# Editing a minibinder against ribosome-binding factor A

The target is ribosome-binding factor A from an unclassified Candidatus Omnitrophota bacterium.

Target sequence: MKRTDRVASQIMREVADIIQKEIKNPHLGFVTITSADVTPDLKLAKVYFSVLGDDQQKTDSHNALMHSGRFIRKQLAARLNMRYTPFLDFHIDASIEHVSKIDNILKKINDERKEDADID

Starting minibinder: SIKEERRAIYNRAMAEFREPYLKVNAKRRAALKEDPGEEGRKAKRRKVRRLWKQMQKLWGEFMKRRFGEIDELEAAQ

This is the structural model for those sequences.
């Protein structure tokens, strides 16, 4: 694996563990870290996450992560063996949301077809 | 690719975790909206904390499965 891939994998694991063990916020929904990408200079990590819940829970969780960013980075620094800990930039994982949205659309279309067939 | 396999591991672990988690979280959200009155504040906090702990247990089980499988995948590389 390339160094950026190893660092990204480690960041994904450690940030997920930090969120699980160190953040005690009743308003934080279930936040899963789905992937991470690190810039070639290792100064920035894009951390992708998903939240199980409605749009308000997603907003609440994103805000909680943003407010906790310095704390999460501090905990990450203690876990990484790196001279410089990347800054963390949290992003909602659009690929998971996109798939769920398509699944809902297909289900809605199928339900409409079945309903139309039953009318007559 | 290892990225595709990590995603497949995530999807499998999530498939078992999703429904139980959403059920407990719906209860927690409803409890947060309750008006406890002056005498009920402590009981409301206890109920919300209990539901949060249930969610943390489910999350821990999900994490253990997901990263256990990722560890096996990466050790085989």
């Amino acid at each position: 694996m390339k160094r950026t891939d190893r660092v990204a994998s480690q960041i994904m694991r450690e940030v997920a563990d930090i969120i699980q063990k160190e953040i005690k916020n009743p308003h934080l929904g279930f936040v899963t870290i789905t992937s991470a990408d690190v810039t070639p200079d290792l100064k920035l990590a894009k951390v992708y996450f998903s939240v199980l819940g409605d749009d308000q829970q997603k907003t609440d969780s994103h805000n909680a992560l943003m407010h906790s960013g310095r704390f999460i980075r501090k905990q990450l620094a203690a876990r990484l063996n790196m001279r410089y800990t990347p800054f963390l930039d949290f992003h909602i994982d659009a690929s998971i949301e996109h798939v769920s949205k398509i699944d809902n659309i297909l289900k809605k279309i199928n339900d409409e077809r079945k309903e139309d067939a039953d009318i007559d | 690719s290892i990225k595709e396999e990590r995603r497949a591991i995530y999807n499998r672990a999530m498939a078992e975790f999703r429904e139980p988690y959403l059920k407990v979280n719906a209860k927690r959200r409803a409890a947060l909206k309750e008006d406890p009155g002056e005498e009920g504040r402590k009981a409301k906090r206890r109920k919300v904390r209990r539901l949060w702990k249930q969610m943390q247990k489910l999350w821990g089980e999900f994490m253990k499965r997901r990263f256990g499988e990722i560890d096996e995948l990466e050790a085989a590389q």

All structures here are predicted, and every statement about binding comes from computed assessments of those structures rather than from measurement.

## Arginine 6 to lysine, arginine 28 to lysine, glutamate 74 to valine

In the starting design, the initial baseline, Arg6 grazes the target's Met1, Ser9 and Met12, and Arg28 hydrogen-bonds to the target backbone at Pro26. Binder Glu74 hydrogen-bonds to target Ser9 and forms a salt bridge with target Arg13.

Together the edits are predicted to be neutral, so the baseline stays. Lys6 bonds to target Ser9, Lys28 keeps the backbone bond, and Val74 rests against target Met1. Either the lost salt bridge is dispensable or the new contacts offset it.

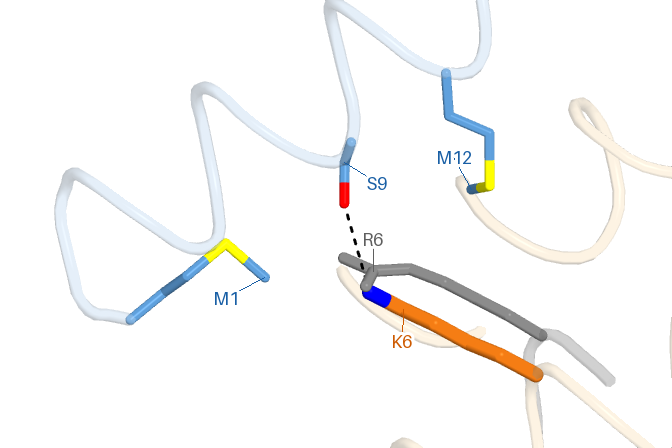
Arginine 6 to lysine near target Met1, Ser9 and Met12, with the old side chain gray, the new one orange and target residues blue. Only one of the repeated predictions is pictured each time, with dashes for its possible hydrogen bonds; the text counts only contacts that most of the models share.

## Arginine 6 to lysine, arginine 7 to methionine, phenylalanine 67 to arginine

Binder Arg6 is peripheral, while Arg7 pairs with target Asp93 and lies against target Ile96. Binder Phe67 covers the target's Met12, Arg13 and Ala16.

This candidate ranks far lower and is dropped. It has no reliable docked structure. Lys6 was tolerated in the previous combination, so suspicion falls on the other edits: Met7 cannot form a salt bridge, and Arg67 would put a positive charge on a partly nonpolar patch beside target Arg13.

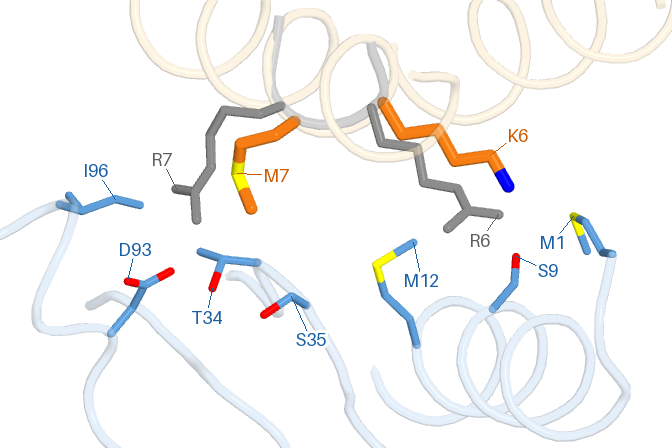
Arginine 7 to methionine and arginine 6 to lysine, overlaid on the earlier pose, with target Met1, Ser9, Met12, Thr34, Ser35, Asp93 and Ile96.

## Isoleucine 2 to serine

Near the start of the binder's first helix, Ile2 leans on target Met1.

The edit is predicted to be tolerated, without a gain, and is not kept. Ser2 makes no lasting contact, which suggests that this meeting of chain ends contributes little.

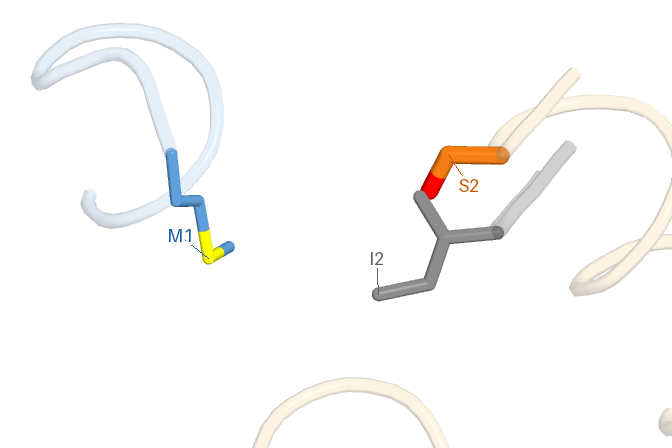
Isoleucine 2 to serine beside target Met1.

## Tyrosine 10 to tryptophan

Tyr10, on the binder's first helix, hydrogen-bonds to target Thr32 and lies across the target's strand residues Thr32 and Thr34 and helical Ile96.

The candidate ranks level with the baseline, which is retained. Trp10 keeps all these contacts, although binder Tyr21 and Arg28 lose their bonds to the target backbone. Another large aromatic side chain with a hydrogen-bond donor apparently serves equally well.

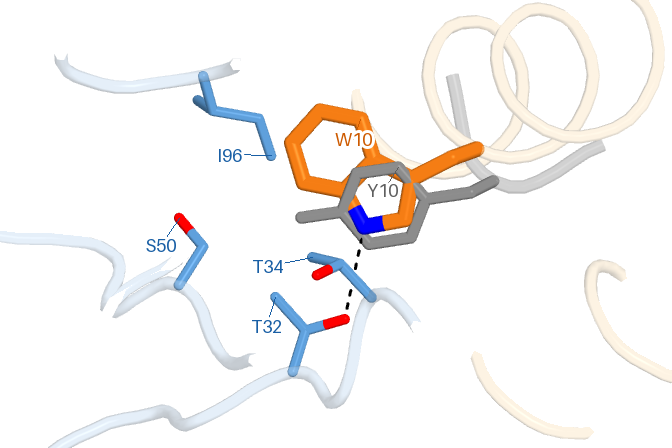
Tyrosine 10 to tryptophan among target Thr32, Thr34, Ser50 and Ile96.

## Tyrosine 10 to threonine

This edit keeps a hydroxyl but removes the binder ring that spans target Thr32, Thr34 and Ile96.

It is predicted to weaken binding and is set aside. Thr10 reaches only target Thr34, the binder shifts, and its Met14 and Tyr21 lose contacts with the target's Phe30 and Leu52. A short side chain probably cannot fill the space that the ring occupies.

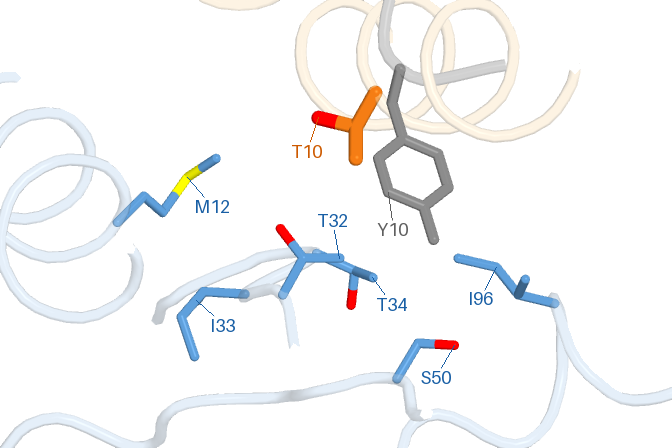
Tyrosine 10 to threonine with target Met12, Thr32, Ile33, Thr34, Ser50 and Ile96.

## Leucine 32 to proline

Leu32 lies in the binder's first helix and has no persistent contact with the target.

The edit is predicted to be severely damaging and is discarded. No dependable pose emerges. Proline lacks the amide hydrogen that a helix needs, so the likely harm is to the binder's own fold.

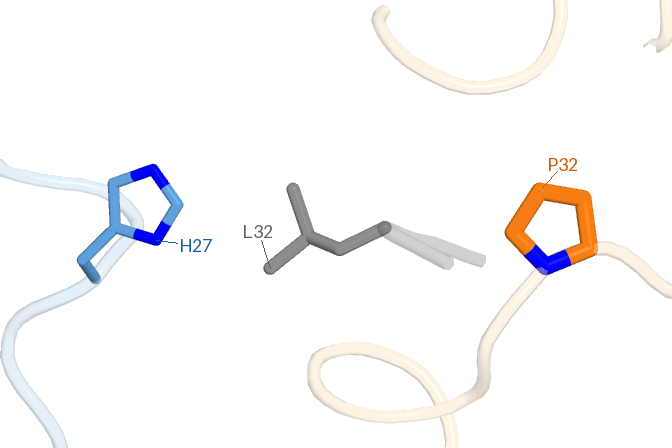
Leucine 32 to proline, overlaid on the earlier pose, near target His27.

## Tyrosine 10 to asparagine

A small amide replaces the binder tyrosine that bonds to target Thr32 and covers target Thr34 and Ile96.

The candidate ranks far lower, leaving the baseline in place. Its placement on the target is uncertain. As with threonine, the ability to hydrogen-bond seems no substitute for a broad aromatic surface.

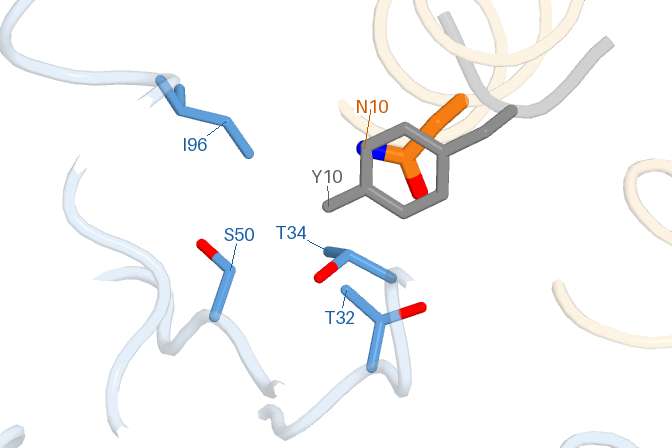
Tyrosine 10 to asparagine near target Thr32, Thr34, Ser50 and Ile96.

## Tyrosine 10 to proline

Here proline takes over the binder site facing target Thr32, Thr34 and Ile96.

A strongly deleterious effect is predicted, and the edit is dropped. The complex has no well-defined arrangement. Proline removes both the aromatic surface and the hydroxyl, and may also distort the helix.

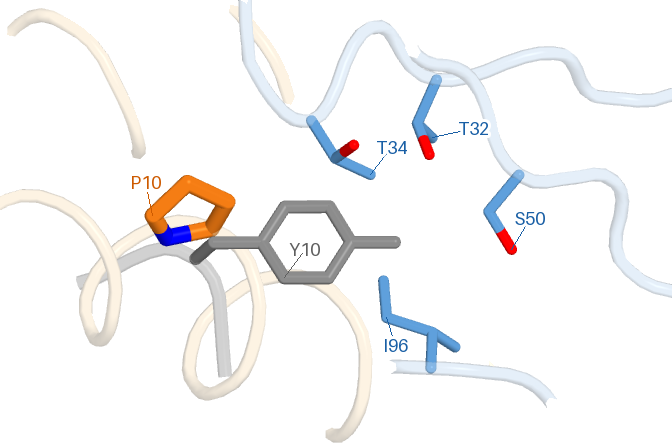
Tyrosine 10 to proline, overlaid on the earlier pose, with target Thr32, Thr34, Ser50 and Ile96.

## Glutamate 5 to glutamine, methionine 63 to aspartate, arginine 66 to methionine

Binder Glu5 makes no regular contact. On the second helix, Met63 sits against target Ala16 and Gln20, and Arg66 hydrogen-bonds to the target backbone at Ile33.

The combination ranks lower and is not adopted. It gives no trustworthy pose. Asp63 would bring a charge against the target's nonpolar Ala16, and Met66 cannot donate the side-chain hydrogen bond. Either could be responsible.

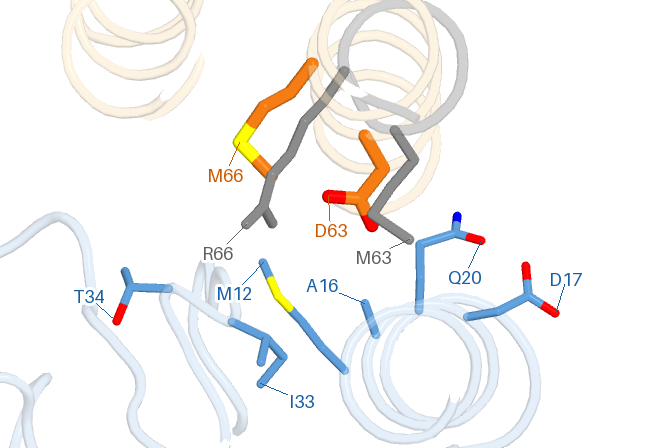
Methionine 63 to aspartate and arginine 66 to methionine with target Met12, Ala16, Asp17, Gln20, Ile33 and Thr34.

## Glutamate 74 to proline

Near the end of the binder's second helix, Glu74 engages target Ser9 and Arg13.

The edit is predicted to weaken binding, so the baseline holds. Pro74 has no stable contact, and binder Met14 and Tyr21 lose touch with target Leu52. Valine was tolerated here in combination, so a disturbed helix may matter more than the missing salt bridge.

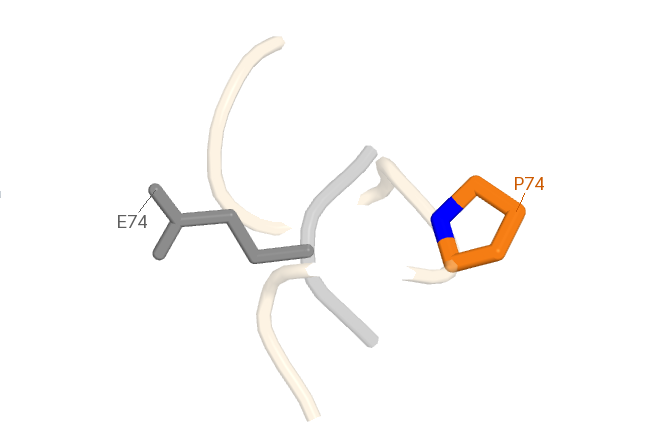
Glutamate 74 to proline, with the old binder overlaid on the new pose and no target residue near enough to draw.

## Arginine 66 to tyrosine

Arg66 reaches from the binder's second helix to bond with the target strand's backbone at Ile33.

This edit is predicted to be beneficial, and the candidate becomes the baseline. Tyr66 keeps that bond and adds packing against target Met12 and Thr32. Elsewhere, binder Tyr10 moves its hydrogen bond from target Thr32 to Ser50, and binder Trp59 bonds to the target backbone at Val31. Tyrosine likely suits the site because its hydroxyl satisfies the strand while its ring covers neighboring nonpolar surface.

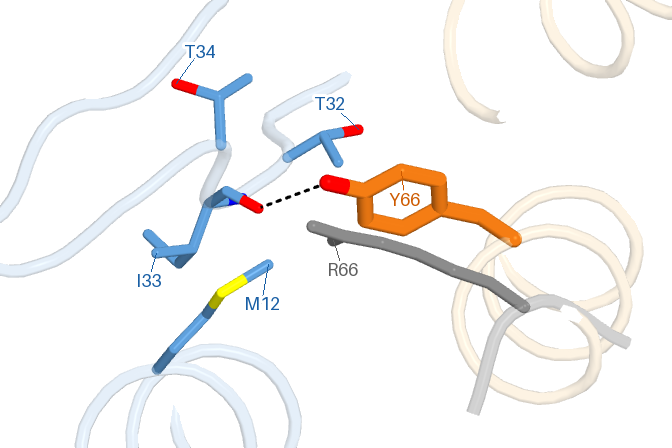
Arginine 66 to tyrosine among target Met12, Thr32, Ile33 and Thr34.

## Isoleucine 70 to aspartate

Ile70, on the binder's second helix, only brushes target Arg13.

The candidate ranks far below the new baseline and is discarded. Yet Asp70 forms a salt bridge and a backbone hydrogen bond with target Arg13, so the contacts do not explain the drop. Aspartate's poor helix propensity, or crowding of negative charge near binder Asp71 and Glu74, may contribute.

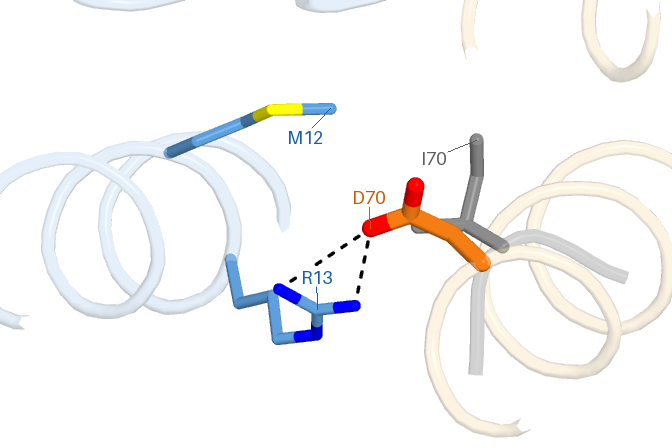
Isoleucine 70 to aspartate beside target Met12 and Arg13.

## Tyrosine 21 to valine, leucine 22 to methionine, glutamate 74 to lysine

Binder Tyr21 lies against target Phe30 and Leu52, and binder Leu22 also meets that leucine. Binder Glu74 pairs with target Ser9 and Arg13.

These edits are predicted to be deleterious together and are not kept. Val21 and Met22 retain their partners, but valine offers less surface. Lys74 still bonds to target Ser9 while bringing a like charge close to target Arg13. Reduced packing and repulsion are both plausible causes.

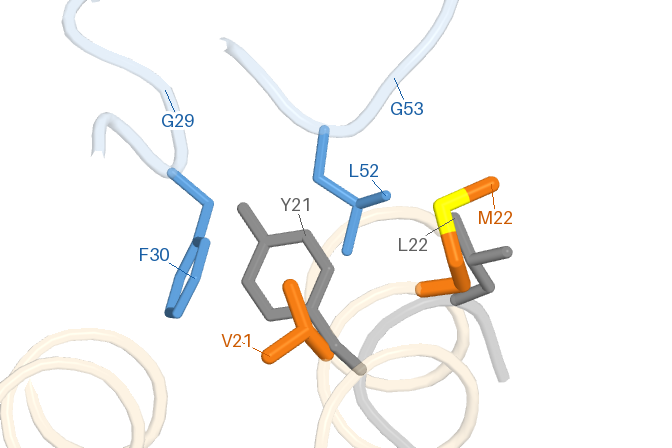
Tyrosine 21 to valine and leucine 22 to methionine with target Gly29, Phe30, Leu52 and Gly53.

## Arginine 7 to serine, arginine 18 to tyrosine, arginine 29 to histidine

All three arginines are on the binder's first helix. In the current baseline, Arg7 skims target Ser95 and Ile96, Arg18 rests on target Leu52, and Arg29 forms a salt bridge with target Asp54.

The prediction is for much weaker binding, and the baseline stays. The binder shifts: Tyr18 meets target Ile102 instead, His29 has no lasting partner, and Leu22 leaves target Leu52. Uncovering that leucine may be costly, though no single edit can be blamed.

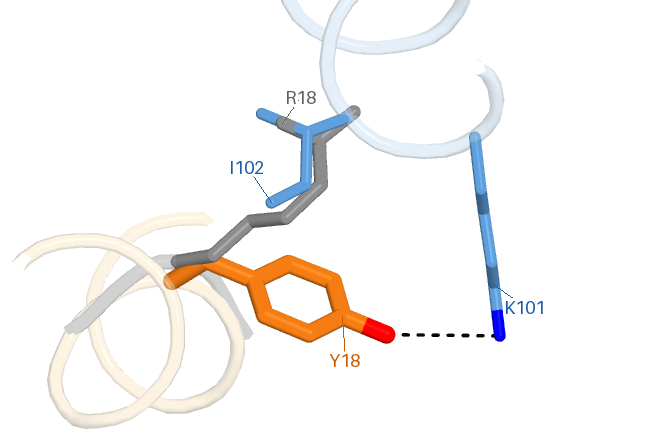
Arginine 18 to tyrosine near target Lys101 and Ile102, with the old binder overlaid on the new pose.

## Tyrosine 21 to tryptophan

Binder Tyr21 contacts the hydrophobic patch formed by target Phe30 and Leu52.

Tryptophan is predicted to be advantageous and joins Tyr66 in the baseline. Trp21 touches the same residues, and no new partner accounts for the gain. Its larger ring probably covers the patch more fully, consistent with the lower rank of the candidate carrying valine here.

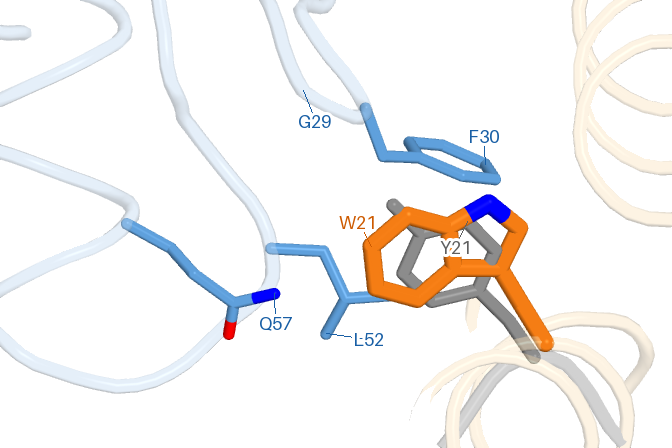
Tyrosine 21 to tryptophan with target Gly29, Phe30, Leu52 and Gln57.

## Phenylalanine 62 to tyrosine

From the binder's second helix, Phe62 presses on the target's strand residues Phe30 and Thr32.

The edit is predicted to be neutral and is not carried forward. Tyr62 preserves the packing and adds a hydrogen bond to target Thr32. That bond may merely repay the cost of taking the hydroxyl out of water.

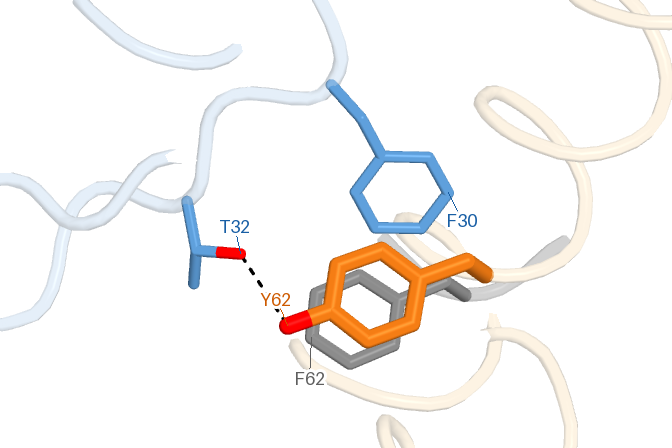
Phenylalanine 62 to tyrosine against target Phe30 and Thr32.

## Phenylalanine 17 to alanine, glutamine 56 to histidine, tryptophan 59 to lysine

In this baseline, binder Phe17 and Gln56 make no consistent target contact. Binder Trp59 lies among the target's Ile19, Gln20, Phe30 and Val31 and hydrogen-bonds to the backbone of that valine.

The candidate ranks higher, and all three edits enter the baseline. Ala17 touches target Phe30, while His56 packs against target Gln20 and bonds to its side chain and backbone. Lys59 keeps the contacts with target Phe30 and Val31, including the backbone bond, and also bonds to target Gln20. Binder Trp21 gains target Gly29, and binder Trp52 gains target Lys24. Less bulk may allow a closer fit, with new polar bonds securing it, but the edits' separate contributions are unknown.

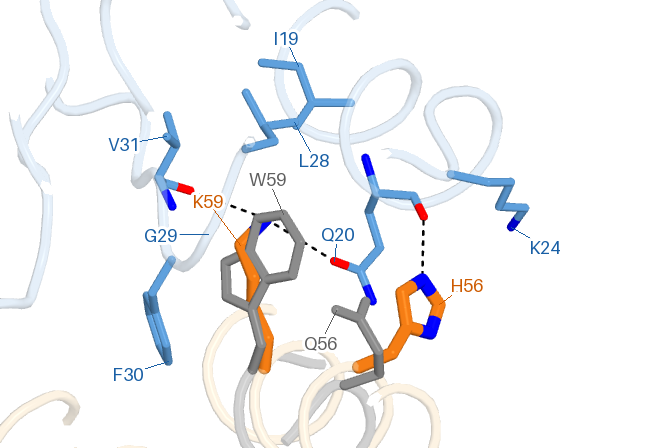
Tryptophan 59 to lysine and glutamine 56 to histidine with target Ile19, Gln20, Lys24, Leu28, Gly29, Phe30 and Val31.

## Phenylalanine 62 to leucine

This edit puts a smaller, branched hydrophobic side chain where the binder's ring meets target Phe30 and Thr32.

It is predicted to be highly damaging and is dropped. The binder no longer docks convincingly. Since tyrosine was tolerated on the preceding baseline, the site appears to need a flat aromatic ring, and hydrophobicity alone seems insufficient.

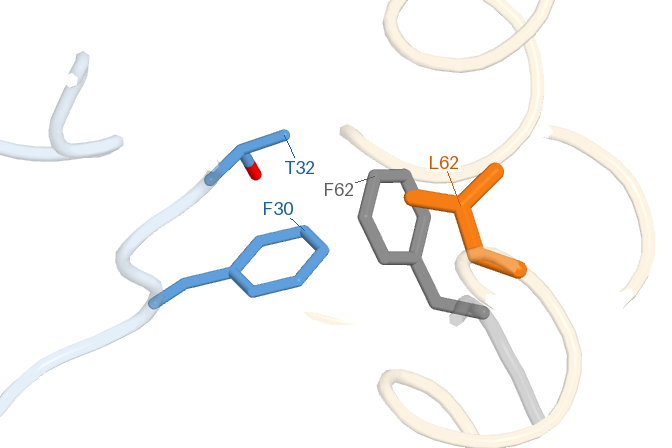
Phenylalanine 62 to leucine near target Phe30 and Thr32.

## Arginine 29 to lysine

Binder Arg29 forms a salt bridge with Asp54 in a target loop.

The rank is essentially unchanged, and the baseline is retained. Lys29 keeps the charge but has no persistent contact, suggesting that this salt bridge adds little.

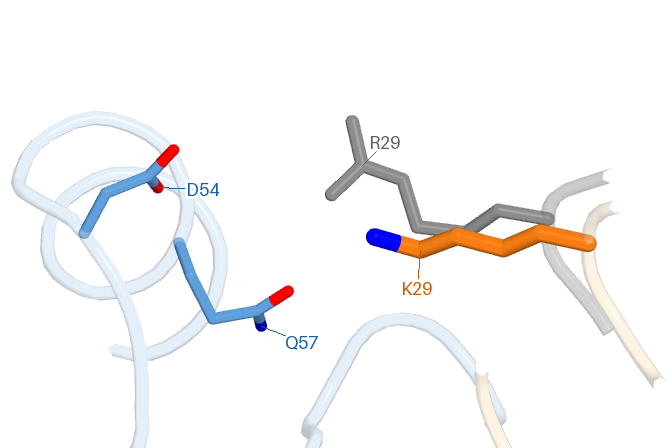
Arginine 29 to lysine near target Asp54 and Gln57.

## The final design

The best design carries arginine 66 to tyrosine, tyrosine 21 to tryptophan, phenylalanine 17 to alanine, glutamine 56 to histidine and tryptophan 59 to lysine. It ranks far above the start, and its interface is predicted with confidence.

Final sequence: SIKEERRAIYNRAMAEAREPWLKVNAKRRAALKEDPGEEGRKAKRRKVRRLWKQMHKLKGEFMKRYFGEIDELEAAQ

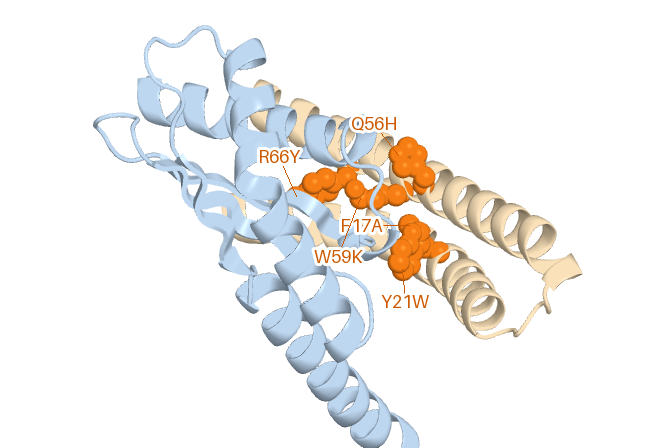
The whole final complex, with the target pale blue, the binder pale orange and side chains that differ from the start as orange spheres.

## What this target wants from a binder

The predictions favor aromatic side chains over the target's strands and the surfaces beside them. Binder position 10 suits tyrosine or tryptophan near target Thr32 and Ile96, and position 62 suits phenylalanine or tyrosine against target Phe30 and Thr32. Tryptophan is favored at binder position 21, covering target Phe30 and Leu52 with support from binder Met14, Arg18 and Leu22. Tyrosine at binder position 66 combines packing on target Met12 with a bond to the target backbone at Ile33.

Along the target helix, the favored design keeps binder Met63 and Phe67 over target Ala16, and binder Asp71 and Glu74 beside target Arg13. Hydrogen-bonding His56 and Lys59 engage target Gln20, though they are supported only as a set with binder Ala17. Binder positions 2 and 29 appear more forgiving.

The predictions disfavor small side chains at binder position 10, leucine at 62, aspartate at 70 and proline in the helices. Combinations that put a charge at binder position 63 or 67, or a positive charge at 74, also rank lower. An extra hydrogen bond or salt bridge does not by itself ensure stronger predicted binding.